Design review of a nanobody against SpoVG

The nanobody covered a surface of the bacterial septation protein SpoVG made of beta strands, adjoining loops and a little of one helix, with hydrophobic side chains lying among charged ones.

Target sequence: MKVVRMNHLKSNSGGKTAAFFDIQTDDGIIIKGFRIVNGSNGLFISAPDEKGKDGKYYETVTLPKEMKNDLEKLALEEYNKTKG

Starting nanobody: DVQLVESGGGLVQPGGSLRLSCAASGFTFSKNVMGWFRQAPGKEREFIGAISSKGLIKYYAISERGRFTISRDNSKNTLYLQMNSLRPEDTAVYYCAAAAEGQAVDLDEADFAYWGQGTLVTVSS

The two are predicted to dock like this:
Amino acid sequence: MKVVRMNHLKSNSGGKTAAFFDIQTDDGIIIKGFRIVNGSNGLFISAPDEKGKDGKYYETVTLPKEMKNDLEKLALEEYNKTKG
Amino acid sequence: DVQLVESGGGLVQPGGSLRLSCAASGFTFSKNVMGWFRQAPGKEREFIGAISSKGLIKYYAISERGRFTISRDNSKNTLYLQMNSLRPEDTAVYYCAAAAEGQAVDLDEADFAYWGQGTLVTVSS
């Protein structure tokens, strides 16, 4: 699994989101719209979500917990490297 | 010869459930990303969701997340779609699709090399 795109947001864009990023799984799936979020205890990742027909928000991606933790480490490393 | 054969379609009342199956042969099923698509009458084919080759990563289209669950059993070379809380707008032909091994899959039907013939799901009173 790798980060294939990272778009940094301006600090005054009106939200906690610091960046959007996309991933590619080892078997080729490209998943877009992950976020790096500026939380009270530091940066963390959030999976893509979208509004369903029932009006509730759903994550569009299901990852095992350990894989999500590994992705978070990778994404934050890439974020710090590409912001300068 | 790659074959994908969908089954489990039929007539169901609104609020009902169906489980679709897709039997795969002619390739190493456990190495391929799999997807489900559907086509309602008069509409373009619509992406439902995809599942990684090992079954650990699942991606769902917006409007169907929460009602539909994709799974696979690599020991049986079978892909599944569990559909709950069905509505008349879910009426469509449902297609199983496989990406070629090593193909980058940006969740577009063009990225899927192999397709089944489809199974009809009708949701009606």

Every structure and outcome described here was predicted by computation, and none was measured. Each variant was compared with its parent, the best design up to that point. Residues are numbered sequentially along each chain, without an antibody numbering scheme.

The first variant, S52H/A104H, replaced two residues that only grazed the target, Ser52 of CDR2 near its Asp27 and Ile29, and Ala104 of CDR3 near its Gln24, Gly28 and Ile30. It ranked level with the parent and was not kept. His52 lay against target Asp27, while His104 took over binder Val105's backbone hydrogen bonds to target Gly28 and Ile30, suggesting an exchange of contacts with little net gain.

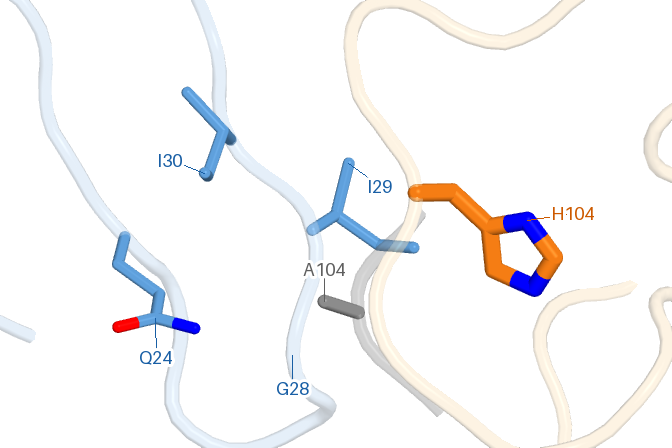
A104H beside target Gln24, Gly28, Ile29 and Ile30, with the old side chain gray, the new one orange and the target's residues blue. These views use one predicted model apiece and draw its polar contacts as dashes; the text counts only contacts that most of the models share.

D106E lengthened a CDR3 aspartate that touched target Ile30 and formed a salt bridge with target Lys32. The ranking hardly moved, and the parent stayed. Glutamate made the same contacts, so the extra reach apparently added little.

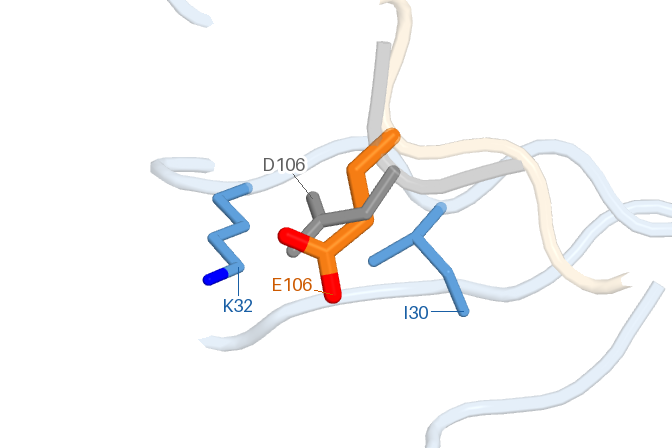
D106E with target Ile30 and Lys32.

V33N/Y59S/A104Q/L107F involved all three CDRs. Val33 had rested on target Asp27 and Ile29, and Tyr59 on target Ile31 and Thr60, while Ala104 and Leu107 made glancing contact. This variant ranked far lower and could not be placed reliably on the target. Polar residues at 33 and 59 may have removed useful packing, though no substitution was tested separately.

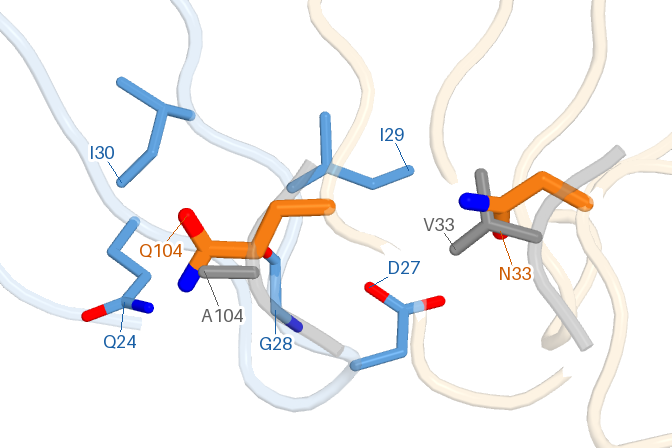
V33N and A104Q near target Gln24 and Asp27 through Ile30.

V33W/A104T enlarged the same CDR1 valine over target Asp27 and Ile29 and gave the lightly engaged Ala104 a branched side chain. It fell far below the parent, with no dependable binding geometry. Tryptophan may have been too bulky, although threonine could have contributed.

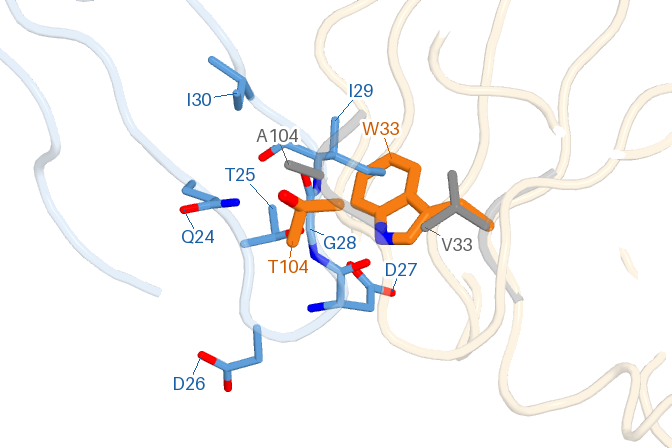
A104T and V33W laid onto the parent's pose, with target Gln24 through Ile30.

In I57M/Q103F, the CDR2 isoleucine had nestled against target Thr25, Leu63 and Met67, whereas Gln103 of CDR3 only brushed target Asp27 and Gly28. The pair ranked far lower, and its placement was uncertain. Flexible methionine may have fitted that patch less well than branched isoleucine, but the phenylalanine could also have been responsible.

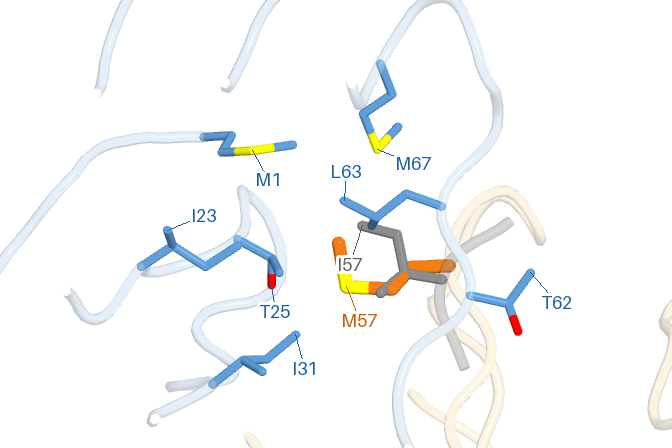
I57M among target residues including Thr25, Leu63 and Met67.

V33L/S53R/L56V/Y59F changed Val33 and Tyr59, over target Ile29 and Ile31 respectively, along with Ser53, which hydrogen-bonded to target Asp27, and Leu56, which leaned on target Pro64 and Met67. It ranked lower and gave no trustworthy complex. One possible cause was that a long arginine could not reproduce serine's close hydrogen bond.

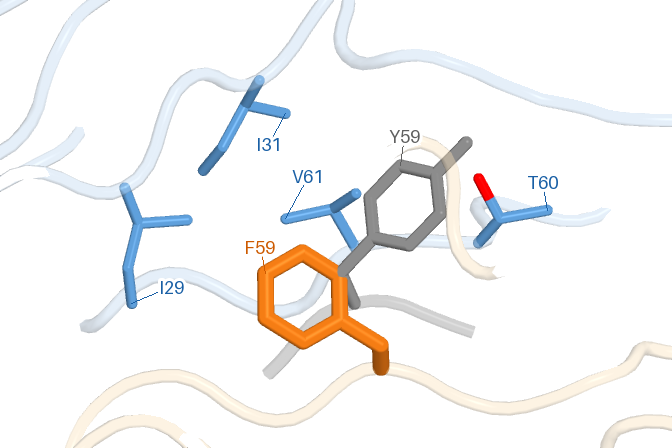
Y59F with target Ile29, Ile31, Thr60 and Val61.

S53T/Y59L altered the CDR2 serine bonded to target Asp27 and the tyrosine lying on target Ile31 and Thr60. This variant ranked higher and became the parent. Thr53 preserved the hydrogen bonds, and Leu59 met target Ile29, Ile31 and Val61. An aliphatic side chain plausibly suited that aliphatic patch, although the gain belonged to the pair.

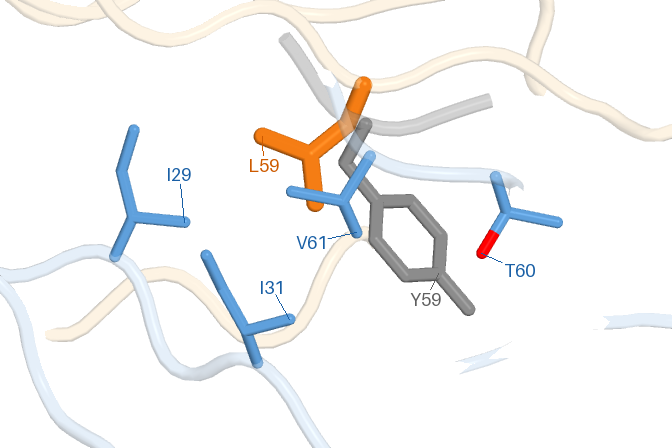
Y59L with target Ile29, Ile31, Thr60 and Val61.

T53I/L59Y/D106G/L107G replaced both new residues, along with Asp106, the partner of target Lys32, and Leu107, which had no lasting contact. The result ranked far lower, without a reliable pose. Isoleucine has no hydroxyl to offer target Asp27, which was one plausible cause among several.

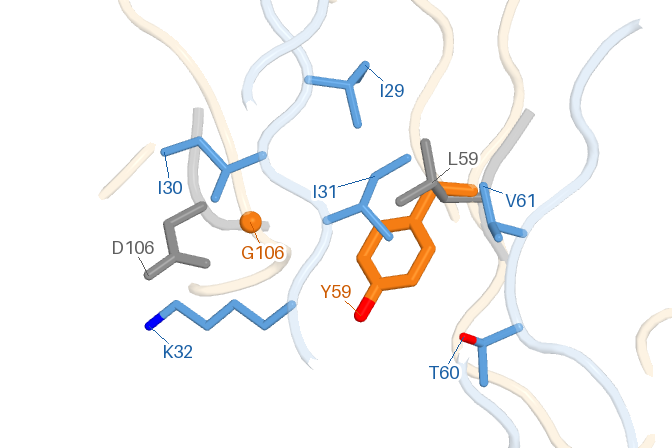
L59Y and D106G with target Ile29 through Lys32, Thr60 and Val61.

A50V enlarged a CDR2 alanine that had made no consistent contact with the target. It ranked higher and was carried forward. Val50 reached target Ile29, while binder Leu59 traded that contact for one with target Thr60. This single substitution probably helped by filling a small gap beside a hydrophobic side chain.

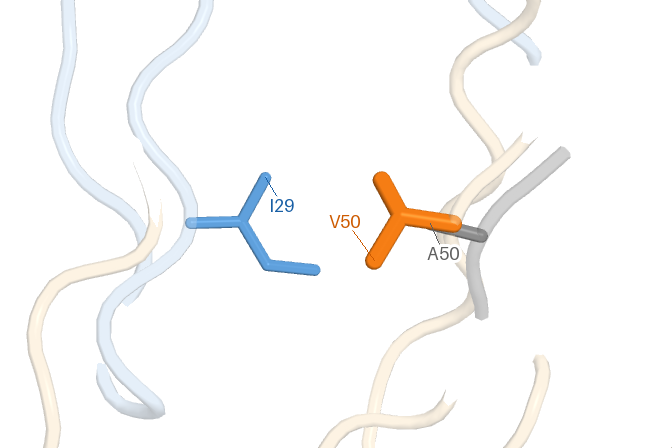
A50V beside target Ile29.

V50T/I57T/L59N/D106T put polar side chains where the binder had covered target Ile29, Leu63 and Ile31, and removed the charge facing target Lys32. It ranked far below the parent, and no convincing arrangement emerged. The loss of hydrophobic surface across CDR2 was the likeliest explanation.

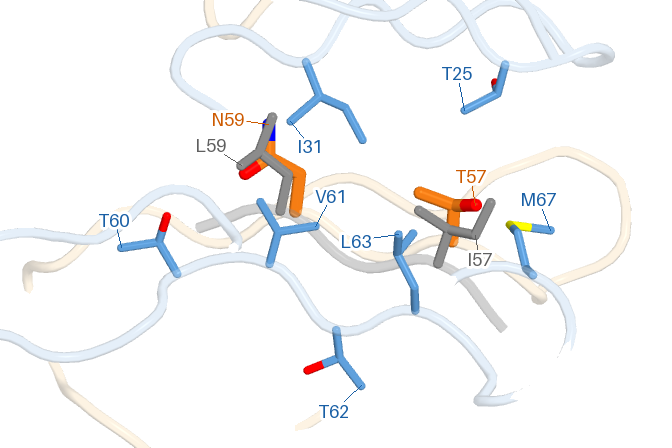
I57T and L59N near target Thr25, Ile31, Val61, Leu63 and Met67.

I57Q changed only the isoleucine seated against target Thr25, Leu63 and Met67. The variant ranked far lower, and its position on the target became uncertain. Here the loss could be traced to one position, where a polar amide presumably made a poor partner for leucine and methionine.

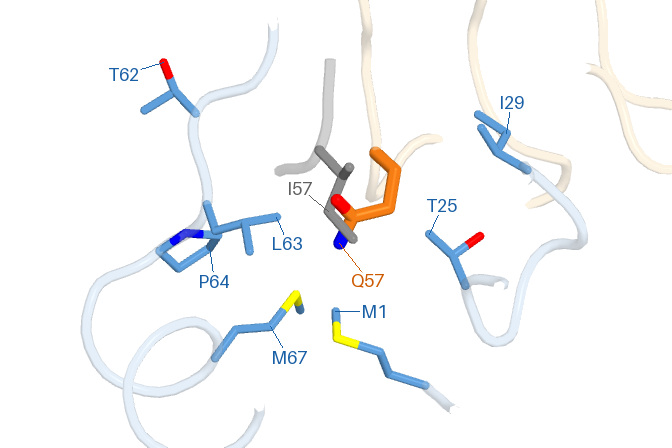
I57Q among target residues including Thr25, Leu63, Pro64 and Met67.

Of the residues changed in N32H/K58I/A100E/L107G, only Lys58 had engaged the target steadily, through backbone hydrogen bonding and packing with its Thr62. The combination ranked higher, and all four substitutions passed into the parent. Ile58 kept the same contacts, the other three still made no steady ones, and binder Asp106 lost its salt bridge to target Lys32. The contacts did not explain the gain, though isoleucine's preference for strands might have steadied the backbone pairing.

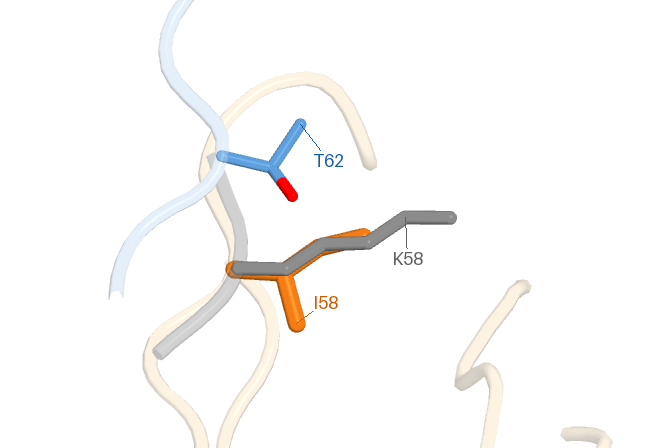
K58I beside target Thr62.

I51Y placed an aromatic ring at a CDR2 position that had only skimmed target Ile29. It ranked far lower. Tyr51 found no stable contact, binder Ile57 left target Thr25 and Leu63, and binder Leu56 shifted from target Pro64 toward Ile31 and Leu63. The ring seemed to act indirectly, by distorting CDR2.

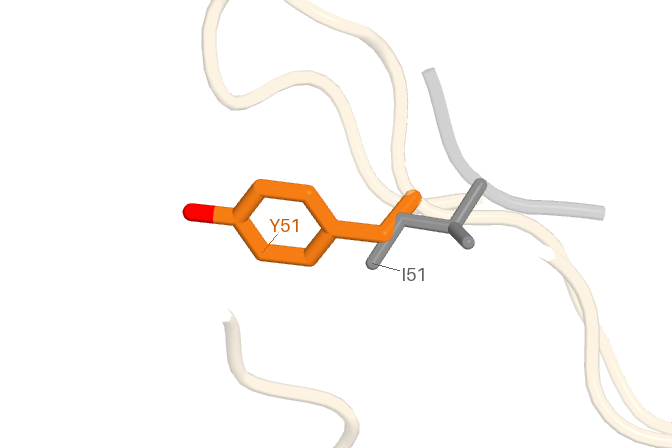
I51Y, with no target residue near enough to be drawn.

S52N/T53N/A104N/V105L altered the marginal contacts Ser52 and Ala104, the threonine bonded to target Asp27, and Val105, whose backbone paired with target Gly28 and Ile30. The ranking was far lower, and the complex was poorly defined. A disturbed fit at target Asp27 or along the paired backbone could have accounted for it.

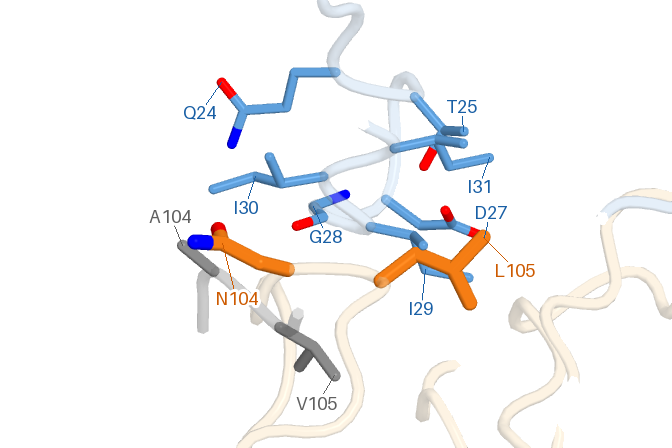
A104N and V105L laid onto the parent's pose, near target Gln24, Gly28 and Ile30.

I58M/L59E replaced the isoleucine paired with target Thr62 and a leucine that by then only lightly touched target Ile30, Ile31 and Thr60. It ranked lower than the parent. Met58 retained its predecessor's contacts, while Glu59 lay against target Ile31 and Val61, probably an unfavorable setting for a charge.

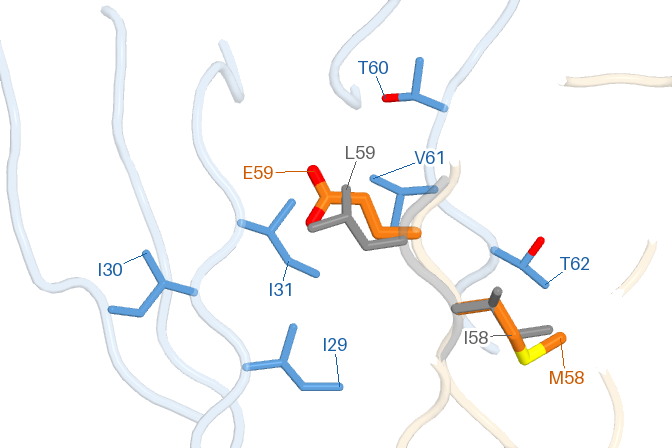
L59E and I58M with target Ile29 through Ile31 and Thr60 through Thr62.

A104M extended the CDR3 alanine at the fringe of target Gln24, Gly28 and Ile30. It ranked about the same and was not adopted. Methionine settled onto target Ile30, but this added packing apparently counted for little.

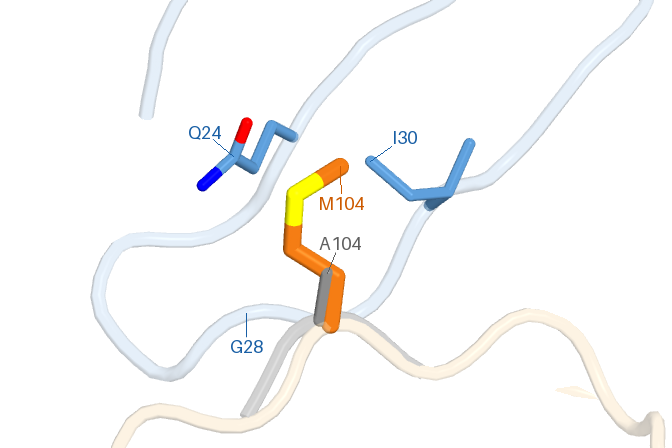
A104M with target Gln24, Gly28 and Ile30.

I58M/D106S again changed the partner of target Thr62, this time with an aspartate left in faint contact with target Ile30 and Lys32. The variant ranked alongside the parent, which was retained. Met58 kept the backbone pairing, and Ser106 grazed target Ile30. Methionine's tolerance here pointed to Glu59 as the likely liability in I58M/L59E.

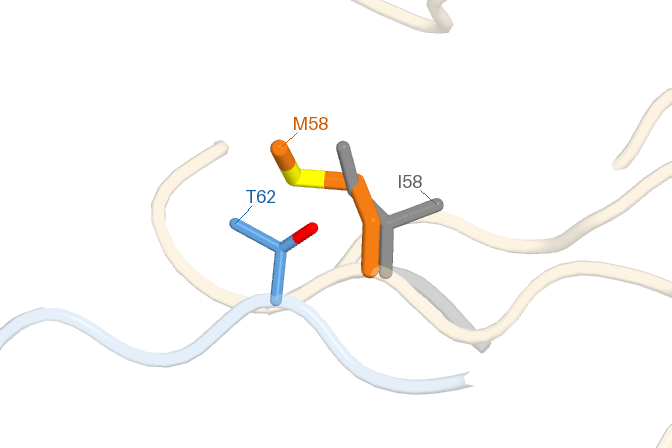
I58M beside target Thr62.

The best design overall carried N32H/A50V/S53T/K58I/Y59L/A100E/L107G. It ranked far higher than the starting nanobody, and its interface was predicted with moderate confidence.

Final nanobody: DVQLVESGGGLVQPGGSLRLSCAASGFTFSKHVMGWFRQAPGKEREFIGVISTKGLIILYAISERGRFTISRDNSKNTLYLQMNSLRPEDTAVYYCAAAEEGQAVDGDEADFAYWGQGTLVTVSS

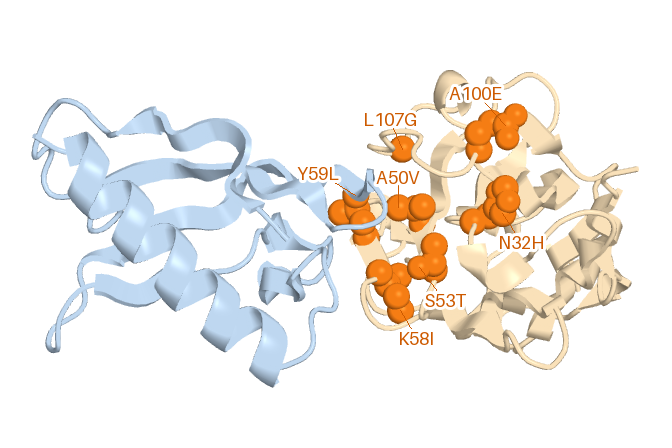
The whole final complex, with the target pale blue, the binder pale orange and side chains that differ from the start shown as orange spheres.

For this target, the predictions favored an interface centered on aliphatic side chains in CDR2: Val50 on target Ile29, Leu56 on target Pro64 and Met67, and Ile57 on target Thr25, Leu63 and Met67. Single substitutions supported Val50 and Ile57 most directly. Evidence from combined changes favored a small hydroxyl-bearing residue at binder position 53 for target Asp27, leucine at 59, and a compact valine at 33.

Backbone hydrogen bonds joined binder Ile58, Tyr60 and Val105 to target Thr62, Thr60 and the Gly28 and Ile30 pair, respectively. Framework Ile62 and Arg65 rested on target Glu50 and Tyr58 but were never varied. Extra bulk at binder position 104 brought no benefit, and the salt bridge from 106 appeared dispensable. The predictions argued against a polar residue at binder position 57 and an aromatic ring at 51, and, less certainly, against a negative charge at 59, a larger or polar residue at 33, and loss of the hydroxyl at 53.